# Substitutions in a nanobody against an Opisthorchiidae cystatin domain-containing protein

Target, a cystatin domain-containing protein from Opisthorchiidae (possibly a single domain of it): MWVSLVVAFACLSVYETQAYRFGLLGGYSQPECPTDEQQKMFSSMIQQSGQENGLSELDGSSTVDVLQVEMQIVQGTNYRGLVRVNDNDCYTVVIHEDLPNQYGSDGPYSILGVNDAECSPEIDC

Starting nanobody, numbered sequentially along the chain: QVQLVETGGGLVQPGGSLRLSCTASGFFLILKRPTWYRQAPGKQRELVAVIVGLEATTNYTDSVRGRFTISRDNTKNMVYLQMNSLKPEDTAVYYCNVNDDDSWGQGTQVTVSS

The structures were modeled, so every effect on binding is a prediction rather than a measurement.

## The CDR1 and CDR2 loops

The first mutant combined K32P in CDR1 with L54G in CDR2. The nanobody's Lys32 only grazed the target's loop from Ser105 to Pro108. Its Leu54 nestled among the target's Glu37, Gln38, Met41, Tyr79 and Tyr109, with backbone hydrogen bonds to Glu97 and Tyr109. The pair was predicted to be strongly detrimental, and no reliable binding pose emerged. Proline restricts a backbone and glycine removes a side chain, so either could have been responsible.

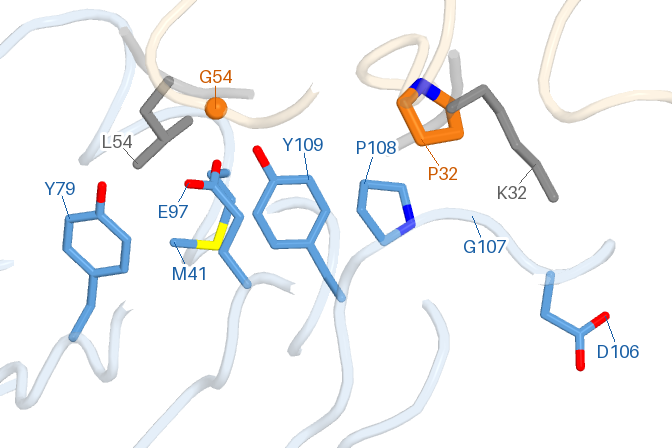
K32P and L54G laid onto the earlier pose near target Met41, Tyr79, Pro108 and Tyr109, with old side chains gray, new ones orange and target residues blue. Throughout, dashed lines are the polar contacts of just the one model drawn; the description keeps to bonds found in a majority of the models.

V50M lengthened a CDR2 residue that had no lasting contact with the target. Predicted affinity was higher than for the starting nanobody, and this mutant became the working design. Met50 made no lasting contact either, so the interface offered no direct explanation.

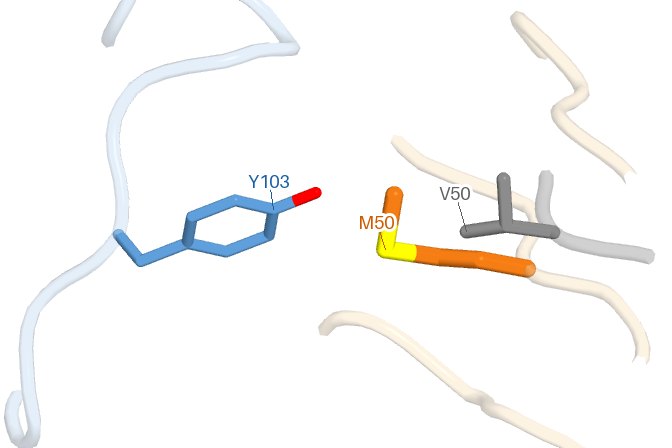
V50M with target Tyr103.

L54G was next tested alone, removing the leucine that lay between the target's helix (Glu37, Gln38, Met41) and two strand tyrosines (Tyr79, Tyr109). It pushed predicted binding sharply downward and left no credible pose. Glycine can still form backbone hydrogen bonds, but it probably left a hydrophobic hollow unfilled and made the loop more flexible. This loss was enough to account for the first mutant, leaving the effect of K32P unknown.

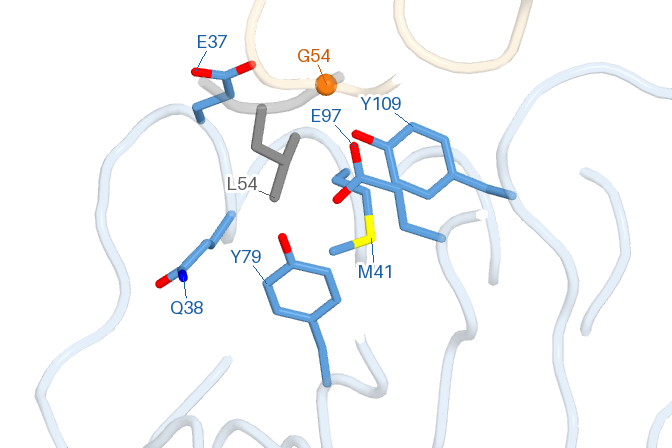
L54G among target Glu37, Gln38, Met41, Tyr79, Glu97 and Tyr109.

## Around the target's helix

I30F and L54F together put aromatic rings at two neighboring sites. The nanobody's Ile30 had rested on the target's Glu37, Lys40 and Met41, while Leu54 shared Glu37 and Met41 and reached the two tyrosines. With both substitutions, the nanobody was expected to grip far more loosely than the working design. It could not be placed with confidence. Crowding around target Met41 was plausible, although this mutant could not separate the two rings.

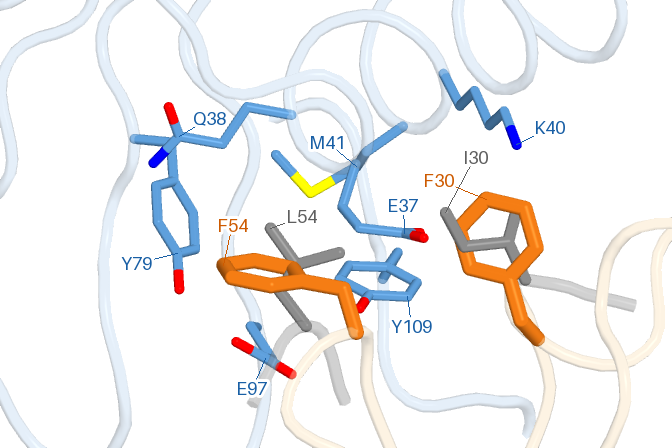
I30F and L54F near target Glu37, Lys40, Met41, Tyr79 and Tyr109.

L31F enlarged a CDR1 leucine that touched the target's helical Met41, Ser44 and Met45, along with Tyr109. The predicted verdict was strongly unfavorable, with no dependable pose. Phenylalanine kept the hydrophobic character, which suggested a problem of shape: a broad, flat ring may not fit where a branched leucine did.

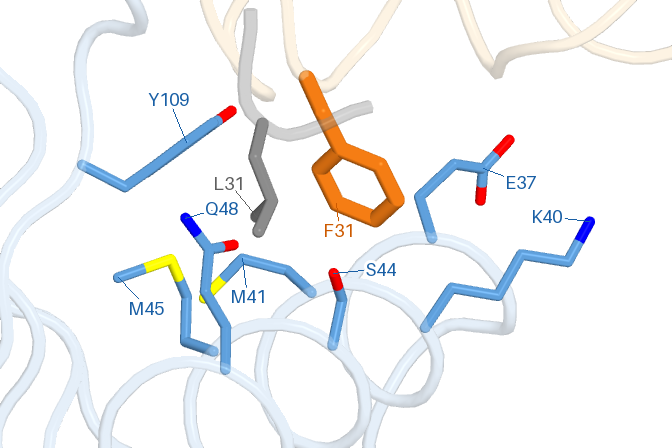
L31F beside target Met41, Ser44, Met45 and Tyr109.

K32V replaced a long, charged CDR1 side chain that merely brushed the target's Pro108. Computed affinity was much lower than for the working design. Val32 brushed the same proline, but the neighboring Leu31 lost its contact with target Met41. Valine branches close to the backbone and may have shifted the loop, though the small change in contacts did not fully explain so large a drop.

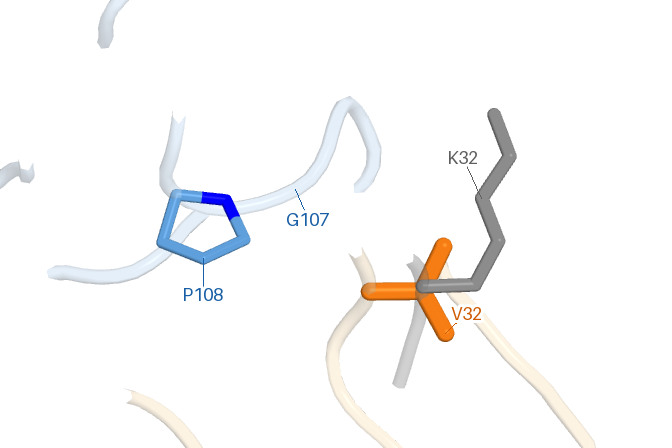
K32V near target Gly107 and Pro108.

L31Y put a ring with a hydroxyl in place of the leucine lying against the target's Met41, Ser44, Met45 and Tyr109. This drove predicted binding steeply down, and the model found no convincing pose. As with phenylalanine, the ring was probably too bulky, and its added ability to hydrogen-bond brought no rescue.

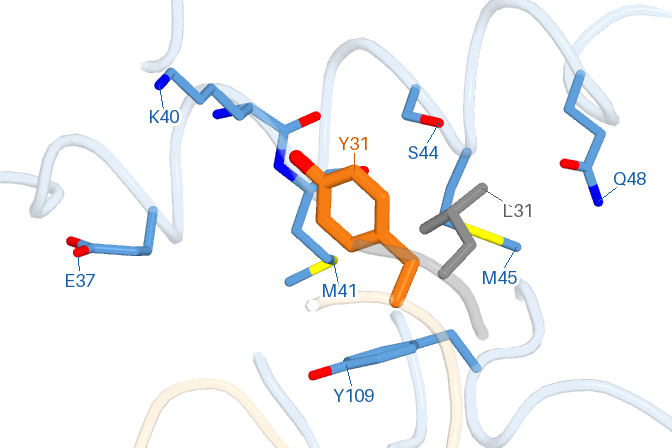
L31Y beside target Met41, Ser44, Met45 and Tyr109.

L54F was then made by itself, at the leucine enclosed by the target's Glu37, Gln38, Met41, Tyr79 and Tyr109. The mutant was expected to hold the target far more weakly than the working design, and its pose was uncertain. Since both glycine and phenylalanine fared badly, this hollow appeared to need a side chain of about leucine's size and shape.

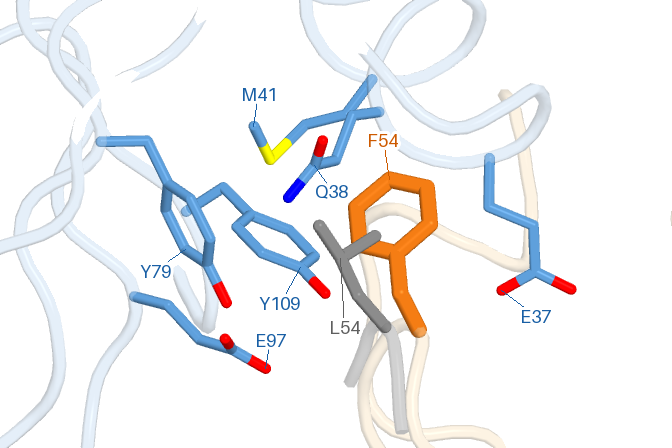
L54F among target Glu37, Gln38, Met41, Tyr79, Glu97 and Tyr109.

## The edge of CDR2

T58V exchanged a hydroxyl for a methyl group at a CDR2 position with no persistent target contact. The substitution was predicted to be beneficial and joined V50M in the working design. Val58 also stayed clear of the target, but contacts changed elsewhere. The nanobody's Arg33 gained hydrogen bonds to the backbone of target Asp98 and Pro100 and settled against that proline. Meanwhile, Leu54 lost its backbone bond to target Glu97, and framework Asn74 lost its bond to target Glu37. The benefit was probably indirect, perhaps a small change in how the nanobody sat.

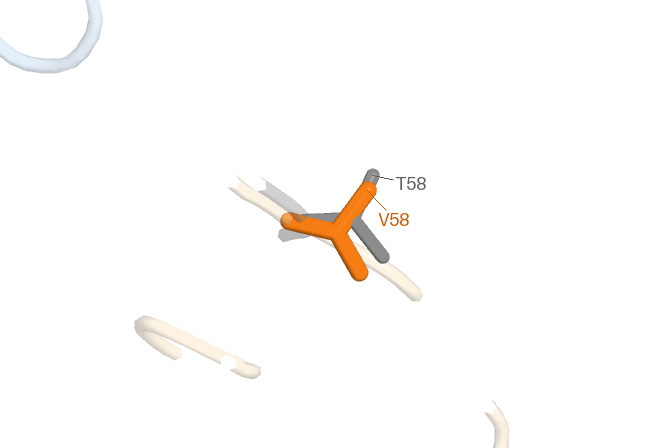
T58V, with the old binder laid onto the new pose and no target residue near enough to be drawn.

## CDR1 between the target's helix and loop

F28D and I30F changed two CDR1 residues along the helix. Phe28 had leaned on the target's Ser44 and Gln47, and Ile30 on its Lys40 and Met41. Predicted affinity fell far below that of the working design. Asp28 found no stable partner, Phe30 touched target Glu37, Lys40 and Met41, and Leu31 lost target Met41. Either the removed ring or the added one could have unsettled the loop.

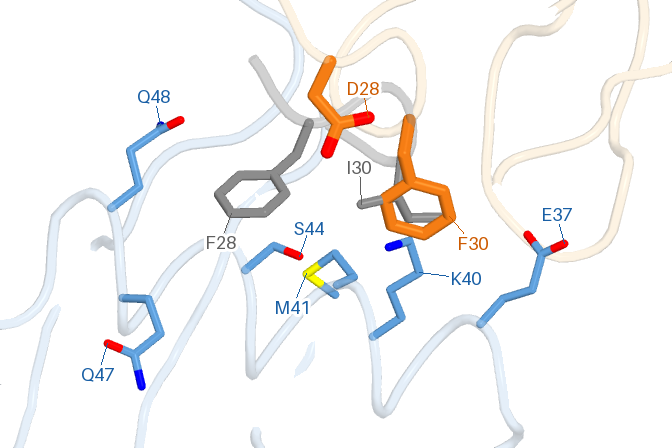
F28D and I30F along target Glu37, Lys40, Met41, Ser44 and Gln47.

I30F alone tested the ring in place of the isoleucine that contacted target Lys40 and Met41. It sent modeled binding sharply downward. Phe30 kept both contacts and added target Ser44, while Val52 gained target Pro108 and Leu54 regained its bond to target Glu97. However, Arg33 lost its hydrogen bonds to the backbone of target Asp98, Leu99 and Pro100, forming a salt bridge with Asp98 instead. The larger residue seemed to shift the nanobody, gaining contacts at the expense of more valuable ones.

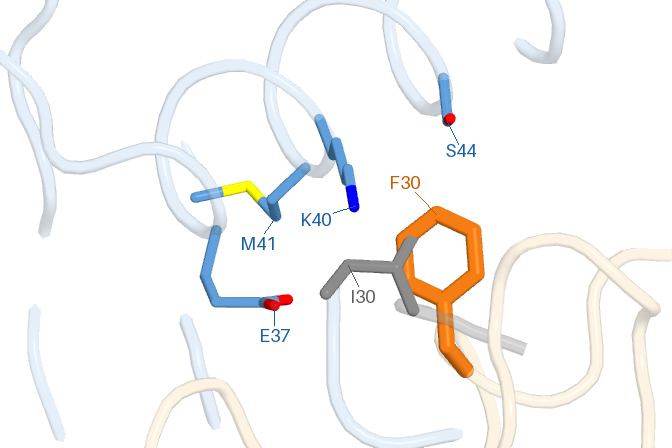
I30F against target Glu37, Lys40, Met41 and Ser44.

R33N shortened the CDR1 arginine that hydrogen-bonded to the backbone of target Asp98, Leu99, Pro100 and Gln102 and lay against Pro100 and Pro108. The nanobody was then expected to grip much more loosely than the working design. Asn33 contacted only target Tyr103. Leu54 recovered its bond to target Glu97, but Glu55 in CDR2 lost its hold on target Thr35 and Glu37. Asparagine likely lacked the reach to serve several backbone carbonyls at once.

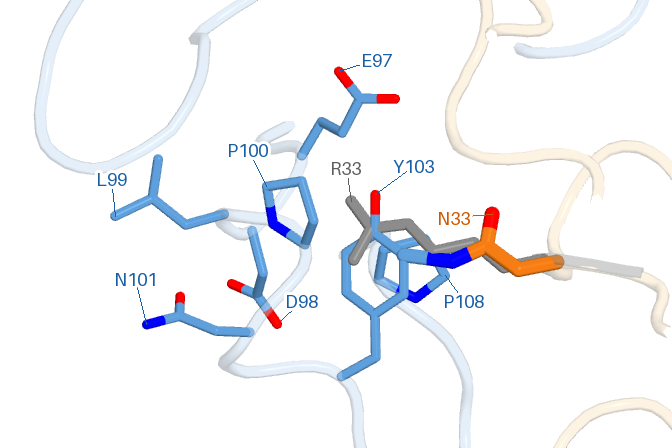
R33N facing target Asp98, Leu99, Pro100, Tyr103 and Pro108.

Another mutant paired I30F with D101R in CDR3. The nanobody's Ile30 had touched target Lys40 and Met41, whereas its Asp101 had no consistent partner. The combination was predicted to be highly detrimental and gave no trustworthy pose. I30F had already been damaging alone, so the charge reversal evidently did not rescue it, and its own effect remained unclear.

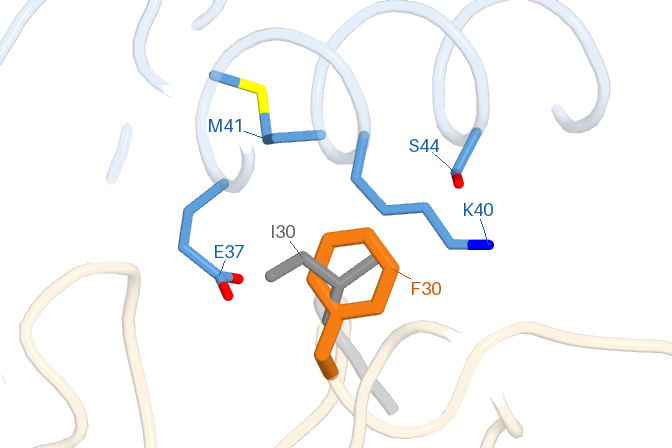
I30F near target Glu37, Lys40, Met41 and Ser44.

L31K introduced a positive charge where leucine had met the target's Met41, Ser44, Met45 and Tyr109. Computed affinity was far lower than for the working design, and no pose could be assigned with confidence. Burying a charge beside two methionines would be costly. Together with the aromatic mutants, this suggested that the site required both a compact shape and a nonpolar surface.

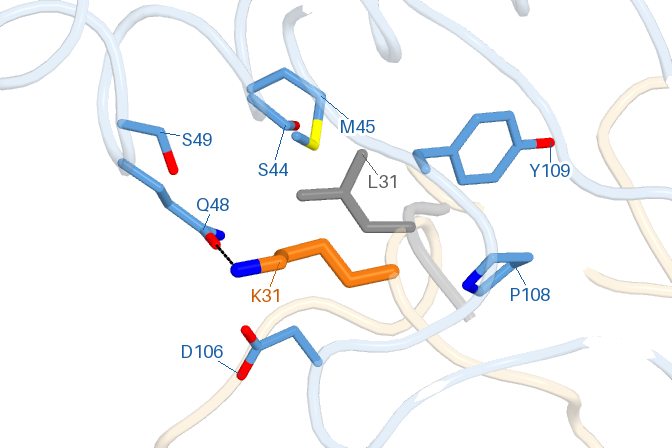
L31K near target Ser44, Met45, Gln48 and Tyr109.

F28L trimmed the ring that rested on target Ser44 and Gln47. It left predicted binding about where it was, and the working design was kept. Leu28 only skimmed target Ser44, and Leu31 lost target Tyr109. In exchange, Lys32 gained a hydrogen bond to the backbone of target Ser105, and Asn74 regained one to target Glu37. The ring appeared dispensable on this polar stretch of helix.

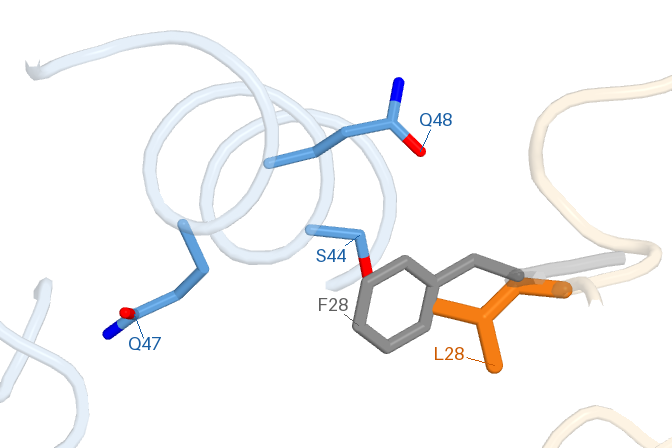
F28L beside target Ser44, Gln47 and Gln48.

R33K kept the positive charge of the arginine that bonded to the backbone of target Asp98, Leu99, Pro100 and Gln102. The mutant was expected to bind far less tightly than the working design. Lys33 made only glancing contact with target Tyr103. Val52 moved from target Pro100 to Tyr103, and Glu55 lost target Thr35; Leu31 reaching target Gln48 and Leu54 bonding to target Glu97 did not compensate. Charge alone thus seemed insufficient. Arginine's flat guanidinium group can donate hydrogen bonds over a wider span than either lysine or asparagine.

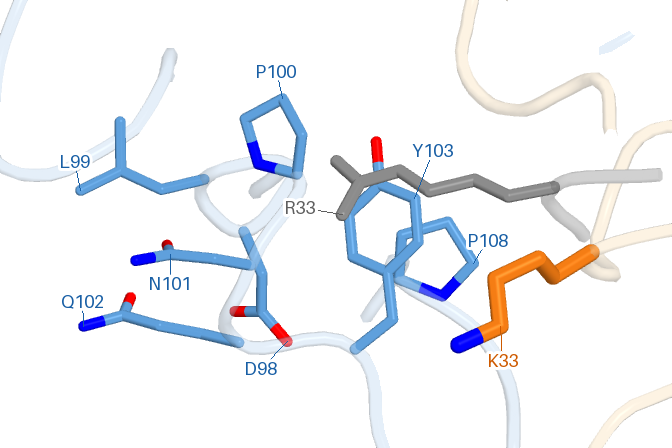
R33K facing target Asp98, Leu99, Pro100, Gln102, Tyr103 and Pro108.

F28D was also combined with T57S in CDR2. Phe28 had lain against target Ser44 and Gln47, while Thr57 had no regular contact in the working design. The pair was predicted to be beneficial, and both substitutions were carried forward. Asp28 hydrogen-bonded to target Ser44, and Ser57 remained without a partner. Lys32 bonded to the backbone of target Ser105, Met50 reached target Tyr103, and Asn74 traded contact with target Lys40 for a bond to Glu37. Leu31 lost target Tyr109. Aspartate plausibly suited the polar helix surface, and I30F could explain its earlier poor showing, but neither F28D nor T57S was tested alone.

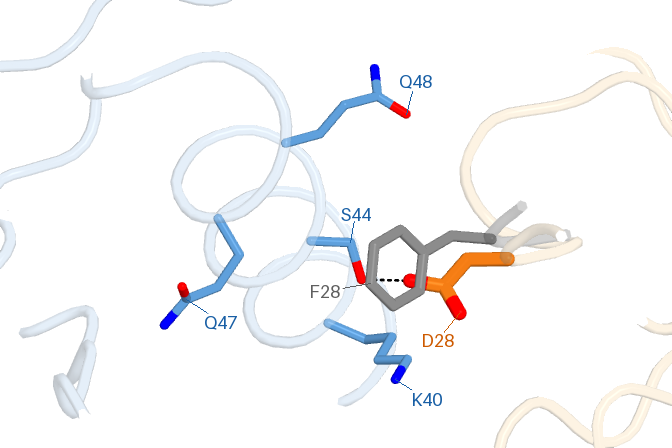
F28D beside target Lys40, Ser44, Gln47 and Gln48.

## The interface as a whole

The best design carried F28D, V50M, T57S and T58V. It was predicted to bind far better than the starting nanobody, with a confidently modeled interface.

Final sequence: QVQLVETGGGLVQPGGSLRLSCTASGFDLILKRPTWYRQAPGKQRELVAMIVGLEASVNYTDSVRGRFTISRDNTKNMVYLQMNSLKPEDTAVYYCNVNDDDSWGQGTQVTVSS

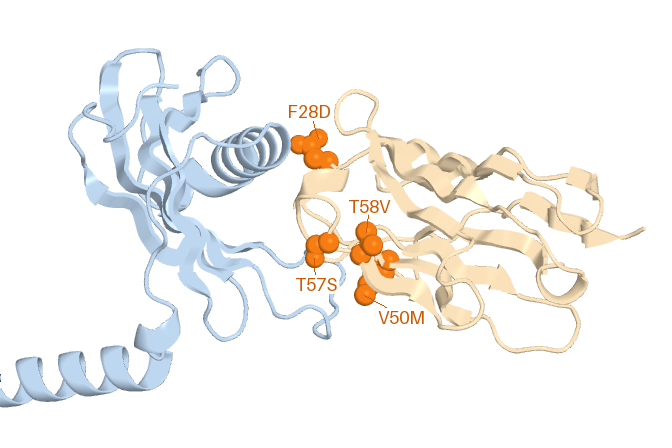
The whole final complex, with the target pale blue, the nanobody pale orange and the side chains that differ from the start as orange spheres.

The predictions favored medium-sized aliphatic side chains around the target's Met41: the nanobody's Ile30, Leu31 and Leu54. At the target's loop from Asp98 to Gln102, they favored Arg33, with its fan of hydrogen bonds to the backbone. Lys32 was also preferred over valine despite its light contact.

Supporting contacts surrounded these anchors, although most were not tested individually. The nanobody's Glu55 bonded to target Thr35. Target Glu37 formed a salt bridge with framework Arg72 and a hydrogen bond with Asn74, but also lay close to the like charge of Glu55. In CDR3, Asn99 and Asp100 touched the target's Tyr103 to Ser105.

The predicted gains came at the margins, from Met50, Val58 and the pairing of Asp28 with Ser57. The models favored varying such peripheral positions while avoiding aromatic rings at 30, 31 and 54, glycine at 54, lysine at 31, valine at 32, and lysine or asparagine in place of Arg33.